# Side-chain preferences of a minibinder against ribosomal protein bL21

The target was the bacterial large ribosomal subunit protein bL21: MYAVIRTGSKQYKVEPGVELLVEKLDGLKPGDSYNIEDVLLFSDGKDVAVGTPLVPASVHCKCVQHEKGPKLRGVKYRRRKNYRRTLGHRQQYTRLLVEKLEKRG

The starting design was a minibinder of 75 residues: GPHFENGNLVISQSDFEGLVDNADDDRALERFARRLVGREAKEFVRRYKRFLATADSPDLAAINVLQEVIAYLMQ

Computed backbone of the complex, before any changes:
């Protein structure tokens, strides 16, 4: 049993017990529940349902924590002449634990 | 075989895996596509290859082409 979901600008194949690292979801704190409704595909292992555009299904998650990625260009190789205001930026992420997949029929 | 449930296309897991696993074998893709869309198999494969060129994975390319064909067939 697995699903393919869309969150942010990316898609993820998910199954129960997997952790996802997605673009930061504001308003969540560790321990909060979060349901993903943008389900593109749902497989029960025998059959695959393809969304048109979405499958009526939910992916139930728990927020584990928020994280920052590494700093961009953390080593001194070179500087781009027009590259400013992005130095020291760290992309922010939310780590989600997938607890269950639920198909609404 | 392929059918609709609650407005969504349903195919077997083995058919979906066939699309993903045979992404680089045009003749195998046509054989699988014929089971899904019949006479439109060559057009289906052409569209799938287009998505494969830009998708993050064959799984996503397969989802995209199936959604596109469904939209066409249901117009």
């Amino acid at each position: 049993m697995y699903a393919v979901i869309r969150t942010g600008s990316k898609q993820y194949k998910v199954e129960p017990g997997v952790e996802l690292l997605v673009e930061k979801l504001d308003g969540l704190k560790p321990g909060d529940s979060y349901n993903i409704e943008d389900v593109l595909l749902f497989s029960d292992g025998k059959d695959v349902a393809v969304g048109t555009p979405l499958v009526p299904a939910s992916v139930h998650c728990k927020c584990v924590q928020h994280e920052k990625g590494p700093k961009l260009r953390g080593v001194k190789y070179r500087r781009r002449k027009n590259y400013r205001r992005t130095l020291g930026h760290r992309q922010q992420y939310t780590r989600l634990l997938v607890e269950k997949l639920e198909k609404r029929g | 075989g392929p059918h609709f449930e609650n407005g969504n296309l349903v195919i077997s897991q083995s058919d979906f895996e066939g699309l993903v696993d045979n992404a680089d074998d045009d003749r195998a893709l046509e054989r699988f596509a014929r089971r899904l869309v019949g006479r439109e198999a060559k057009e289906f494969v052409r569209r799938y290859k287009r998505f494969l060129a830009t998708a993050d994975s064959p799984d996503l390319a397969a989802i995209n082409v199936l959604q596109e064909v469904i939209a066409y067939l249901m117009q």

The site lay on the target's strands, including Tyr2, Val4, Lys10 to Lys13, Leu41 and Asp47 to Val50, and on the adjoining loops around Lys46 and Thr52. Strand 2 of the binder paired with the backbone of target Val48 and Val50, helix 1 approached target Tyr2, and helix 4 ran across the site from target Gln11 to Thr52. All structures and binding outcomes were computed rather than measured. Each step was made on, and compared with, the current lead, meaning the best-ranked design up to that point.

## Helix 4 and the loop before it

The first step changed binder Ile63, which rested against target Val4 and Leu41, to Thr. The substitution appeared to leave predicted affinity higher, and it was carried forward. Thr63 kept both partners, while binder Phe16 reached target Tyr2, Asp59 met target Lys13, and Asp56 formed a salt bridge with target Lys10. The smaller branched side chain may have let the binder settle closer.

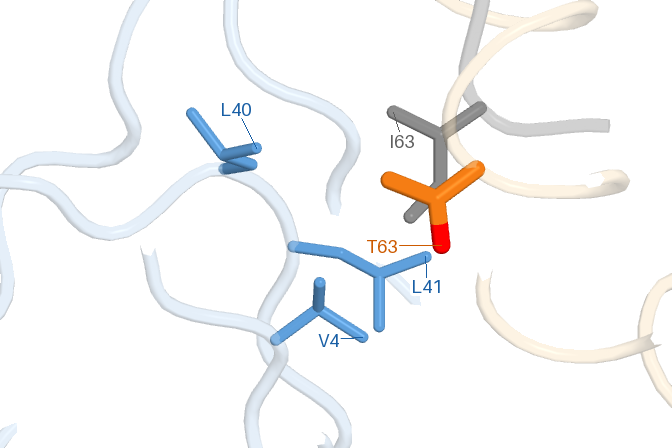
Binder Ile63 (gray) to Thr (orange), with target Val4, Leu40 and Leu41 in blue. These views use one predicted model apiece and draw its polar contacts as dashes; a bond that most other predictions lack is treated as absent in the text.

Binder Leu60, which lay against target Val4, Gln11 and Tyr12, was next changed to Phe. The computed verdict was an equivalent binder, and Leu stayed. The ring added target Lys13, but the binder lost the contacts of Phe16 with Tyr2, Asp56 with Lys10 and Thr63 with Val4. Gains and losses plausibly cancelled.

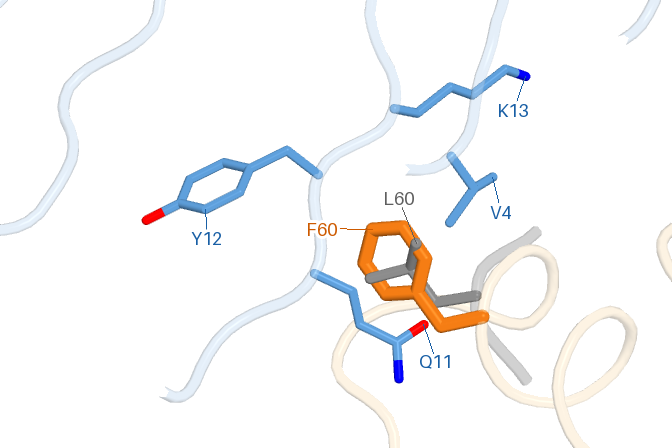
Binder Leu60 to Phe, with target Val4, Gln11, Tyr12 and Lys13.

In the preceding loop, binder Asp56, the salt-bridge partner of target Lys10, became Glu. Predicted binding stayed about where it was, and the current lead stood. Although the charge was conserved, the longer side chain only grazed Lys10, suggesting that this bridge contributed little.

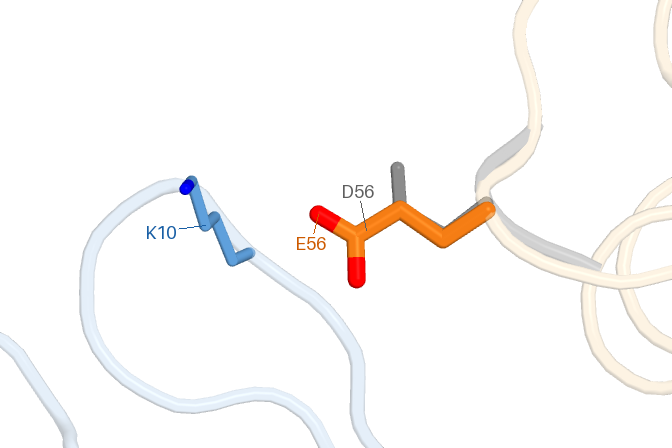
Binder Asp56 to Glu, with target Lys10.

## The paired strand and its flanks

Binder Leu9, whose backbone was hydrogen-bonded to that of target Val50, was changed to Ser. This seemed to leave modelled affinity much as it was, and Leu was retained. The backbone bond survived, as might be expected of an interaction that uses no side-chain atoms. Binder Gly7, Asn8 and Val10 lost contacts with target Thr52, Val50 and Ala49, respectively, at little apparent cost.

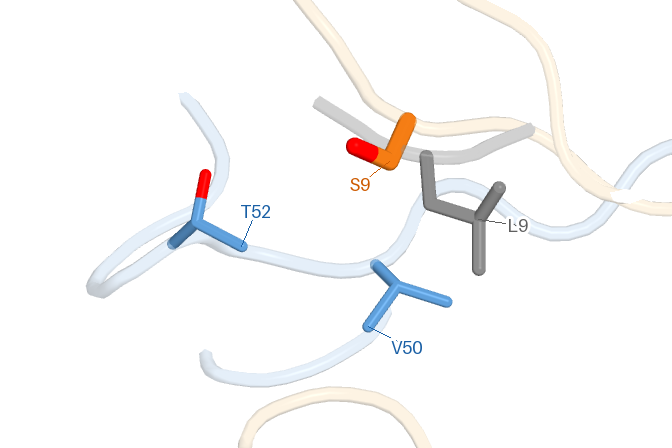
Binder Leu9 to Ser, with target Val50 and Thr52.

Binder Leu66, which met the same target Val50 from helix 4, was replaced by Tyr. The prediction was of a severely impaired binder, and the variant was dropped. Tyr66 still touched Val50, so the contacts alone did not explain the loss. A long, rigid ring with a polar tip may have fitted poorly in a space that suited leucine.

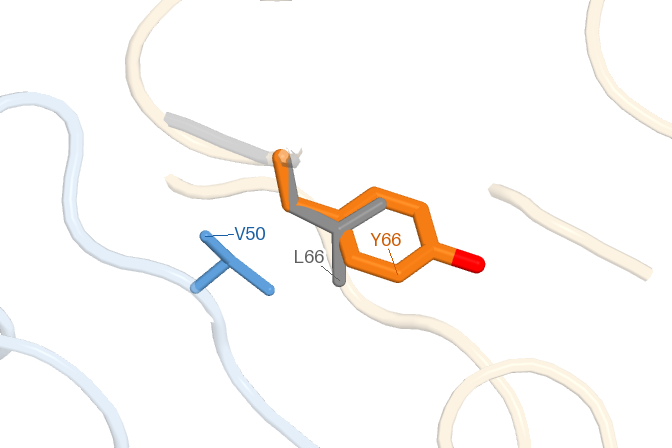
Binder Leu66 to Tyr, with target Val50.

Just beyond the strand, binder Gln13 was changed to Glu. The glutamine had hydrogen-bonded to target Tyr2 and Ser43, lain against Tyr2, Gly45, Lys46 and Val48, and made a backbone bond with Lys46. Here computed binding held roughly steady, so Gln remained. Glu kept everything but the Val48 contact, probably because it has nearly the same shape and can also accept hydrogen bonds from hydroxyl groups.

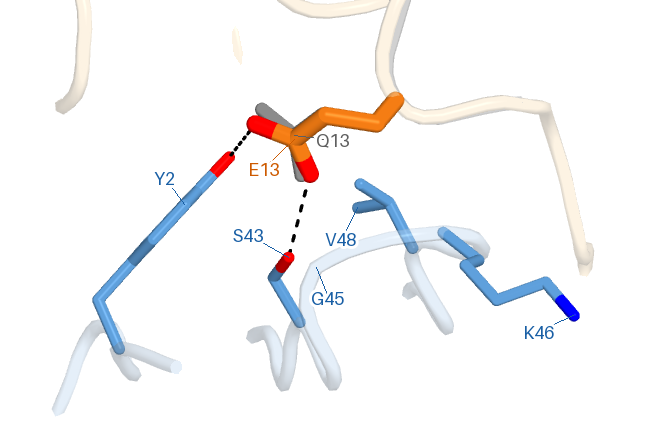
Binder Gln13 to Glu, with target Tyr2, Ser43, Gly45, Lys46 and Val48.

Binder Asn8, which touched target Val50 and hydrogen-bonded to Thr52, then became Glu. Predicted affinity appeared essentially unchanged, and the substitution was not kept. Glu8 instead lay against target Pro56 and formed a salt bridge with Lys103, while binder Val10 parted from target Ala49 and Asp56 from target Lys10. One set of interactions seemed to have been traded for another of similar worth.

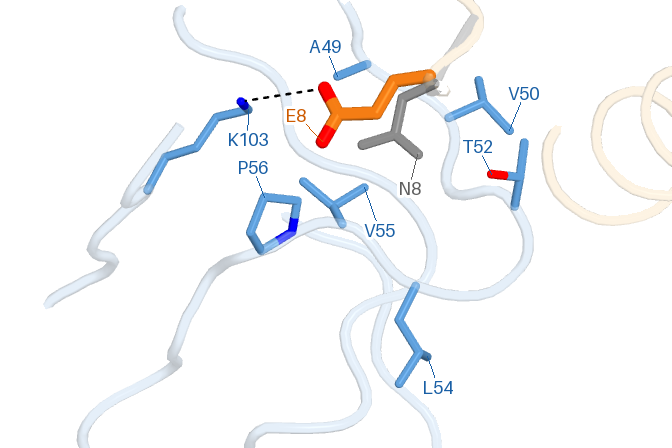
Binder Asn8 to Glu, with target residues including Val50, Thr52, Pro56 and Lys103.

The adjacent binder Gly7, a loop residue bonded through its backbone to target Thr52, was changed to His. The modelled result was a comparable binder, and Gly stayed. His7 preserved the bond, although binder Leu60 lost touch with target Tyr12. The loop apparently did not depend on the flexibility of glycine.

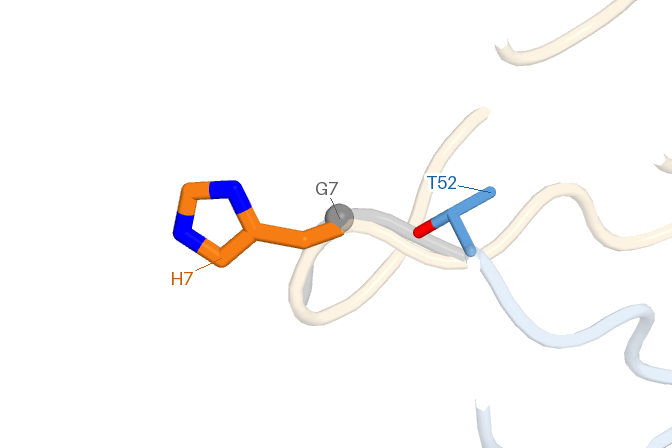
Binder Gly7 to His, with target Thr52.

## Helices 1 and 4

Binder Asp21, a helix 1 residue with no lasting target contact, was changed to Asn. Predicted binding remained at about the same level, and the current lead was kept. Asn21 also stood clear of the target, so its charge probably mattered little. The bridge from binder Asp56 to target Lys10 again disappeared without evident penalty.

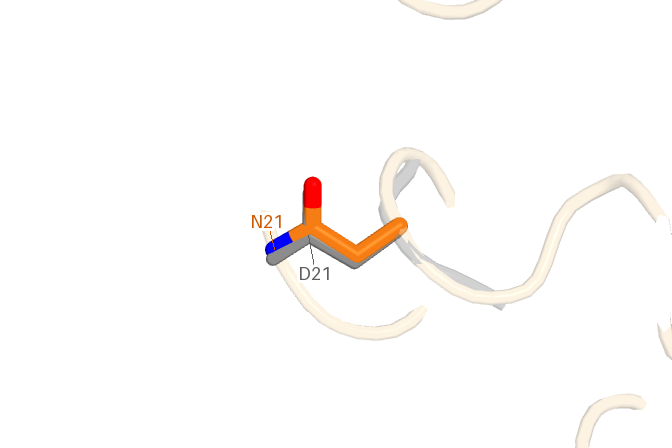
Binder Asp21 to Asn, with no target residue near enough to be drawn.

Binder Glu17, likewise without a steady partner on the target, was shortened to Asp. This seemed to raise computed affinity, and Asp17 joined Thr63 in the current lead. The new residue only brushed target Tyr2, hardly enough to explain the gain. The shorter side chain may have been easier to accommodate near binder Gln13 and Phe16, which both engaged that tyrosine.

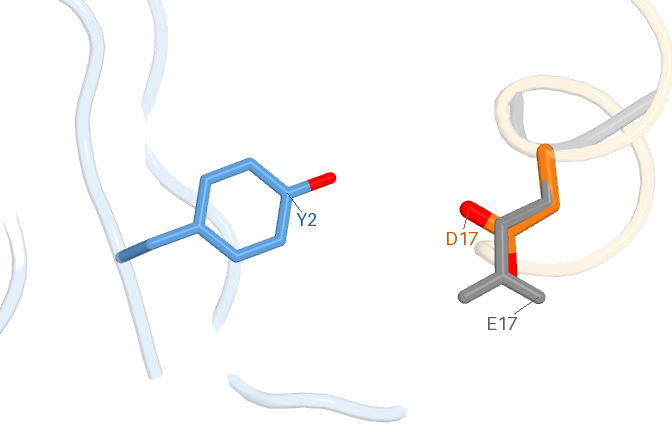
Binder Glu17 to Asp, with target Tyr2.

Binder Gln13, still hydrogen-bonded to target Tyr2 and Ser43, was next replaced by Phe. The predicted verdict was a far poorer binder, and Gln was retained. Phe13 kept the backbone bond to target Lys46 and the packing against Gly45, Lys46 and Val48, but lost all contact with Tyr2 and Ser43. Since Glu had preserved those hydrogen bonds and been tolerated, their loss was the likely cause.

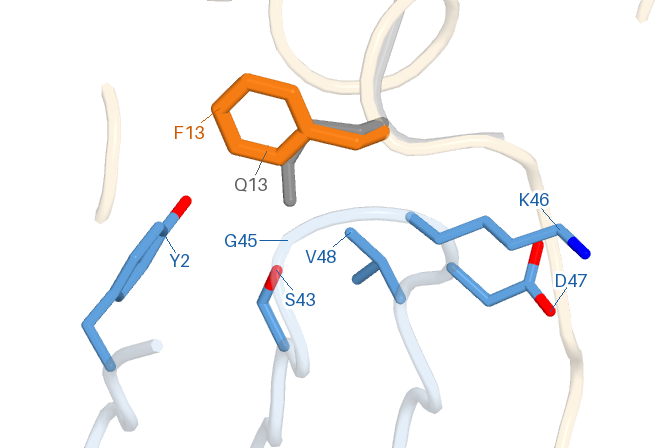
Binder Gln13 to Phe, with target Tyr2, Ser43 and Gly45 to Val48.

On helix 4, binder Ile70, which sat against target Val50 and Thr52, was changed to Phe. For this substitution, modelled binding stayed near its previous level, and the current lead did not change. The ring made no persistent contact with the target, which implied that the isoleucine's packing had been dispensable.

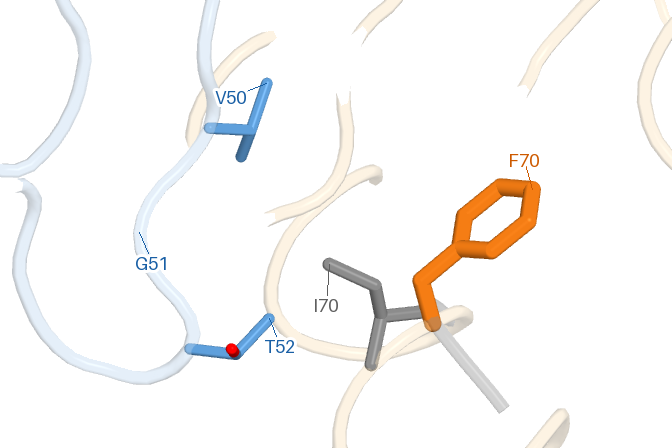
Binder Ile70 to Phe, with target Val50, Gly51 and Thr52.

The next step combined binder Gln13 to His, Leu60 to Arg and Ile70 to Val. On the target, Gln13 had bonded to Tyr2, Ser43 and Lys46, Leu60 had covered Val4, Gln11 and Tyr12, and Ile70 had met Val50 and Thr52. Together the substitutions appeared to leave predicted affinity far lower, and none was kept. The binder could not be placed reliably, so no new contacts could be assigned. His may have broken the hydrogen bonds, or Arg may have been repelled by nearby target lysines, but no single cause was isolated.

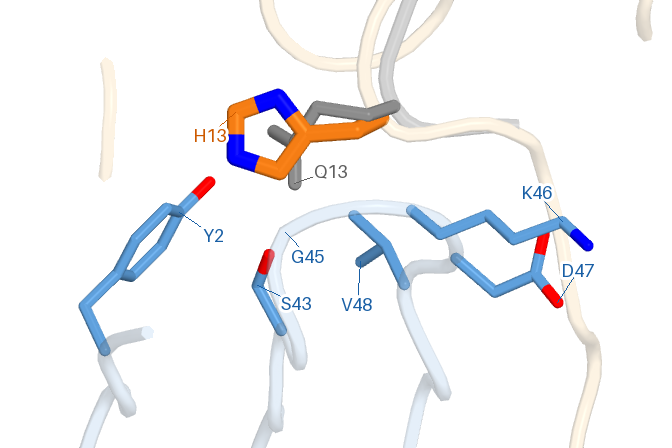
Binder Gln13 to His, with target Tyr2, Ser43 and Gly45 to Val48.

## Strand 2, the rim and the supporting helices

Binder Leu9 to Phe, Val10 to Ile and Asp21 to Glu were made together. Leu9 had paired with the backbone of target Val50, Val10 had touched target Asp47 and Ala49, and Asp21 had lacked a stable partner. The variant was computed to be an equivalent binder and was set aside. All three positions behaved as before, and binder Ile11 gained packing against target Val48. The result was consistent with a strand held largely through its backbone.

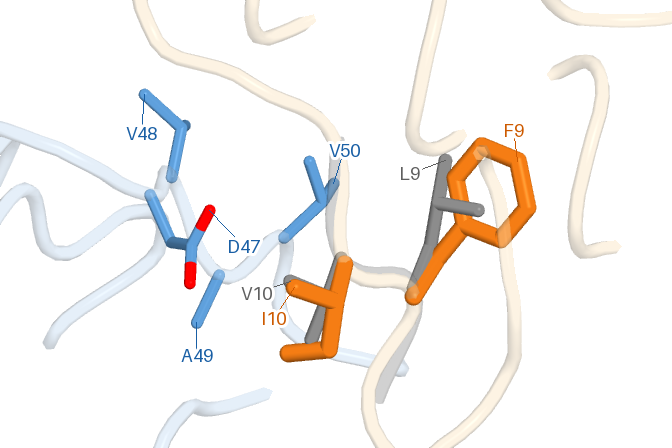
Binder Val10 to Ile and Leu9 to Phe, with target Asp47, Val48, Ala49 and Val50.

Another step joined binder Phe32 to Val and Ala33 to Phe, both in helix 2 and without steady target contacts, with Ile70 to Ala, which shortened the side chain lying on target Val50 and Thr52. With this combination, predicted binding got better, and all three entered the current lead. Val32 and Phe33 remained out of contact, and Ala70 scarcely reached Thr52. Binder Met74 now rested on that threonine, while Gln13 lost its contact with target Val48. The small Ala may have made way for Met74, or the helix 2 pair may have repacked the binder itself; their contributions could not be separated.

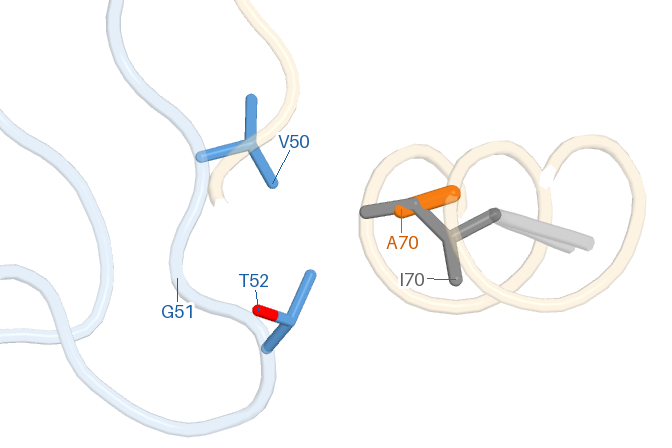
Binder Ile70 to Ala, with target Val50, Gly51 and Thr52.

Binder Val10 to Ile was then combined with Asp21 to Asn and Leu29 to Ala. Of the old residues, only Val10 had consistently touched the target, at Asp47 and Ala49. The set seemed to leave modelled affinity about where it was and was not adopted. Ile10 kept the same partners and the other two gained none, suggesting that the extra methyl group at position 10 had little to add.

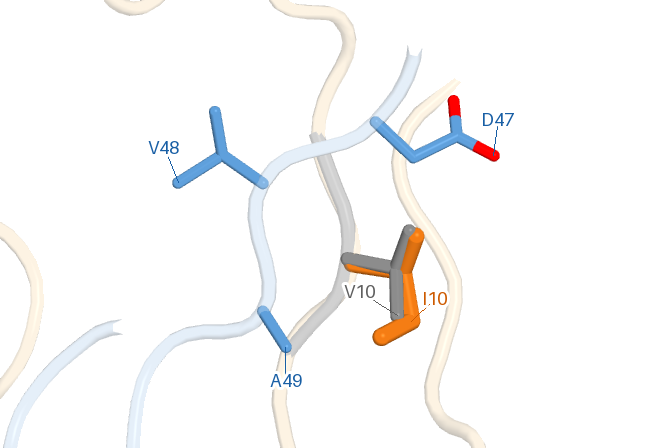
Binder Val10 to Ile, with target Asp47, Val48 and Ala49.

## The interface as a whole

The best design of the series carried Glu17 to Asp, Phe32 to Val, Ala33 to Phe, Ile63 to Thr and Ile70 to Ala. It ranked far above the start in predicted binding, and its interface was modelled with confidence.

Its sequence was: GPHFENGNLVISQSDFDGLVDNADDDRALERVFRRLVGREAKEFVRRYKRFLATADSPDLAATNVLQEVAAYLMQ

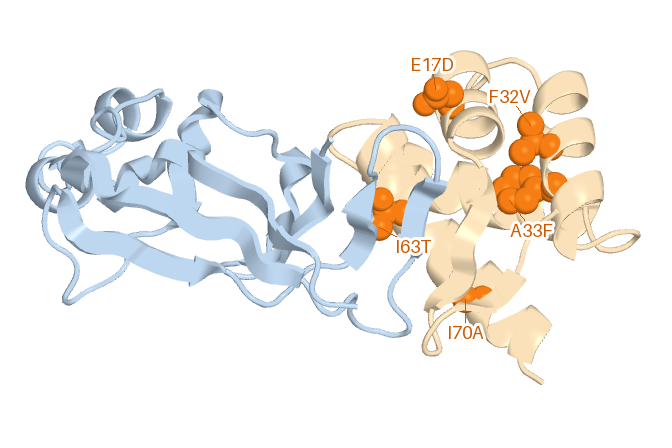
The final complex, with the target in pale blue, the binder in pale orange and the side chains that differ from the start as orange spheres.

The predictions favored a binder whose strand paired, through the backbone at positions 9 and 11, with target Val50 and Val48. Side chains at positions 7 to 10 tolerated every substitution tried. Beside this pairing, nonpolar binder residues covered the target's strands: Phe16 on Tyr2, Leu41 and Val48, Leu60 on Val4, Gln11 and Tyr12, and Leu66 on Val50. At position 63, the compact Thr was preferred to Ile and ended against target Val4, Leu40 and Leu41.

Position 13 was best served by Gln or Glu, either of which could hydrogen-bond to target Tyr2 and Ser43, and nearby position 17 by Asp over Glu. Binder Asp59 paired with target Lys13, Asn64 with target Gln11, and Gln67 with the backbone of target Gly51 and Pro53, although none of these was varied. Ala70, with Met74 reaching target Thr52, was favored as part of a set that included the helix 2 substitutions. The predictions argued most clearly against Phe at position 13, Tyr at position 66, and the combination of His13, Arg60 and Val70.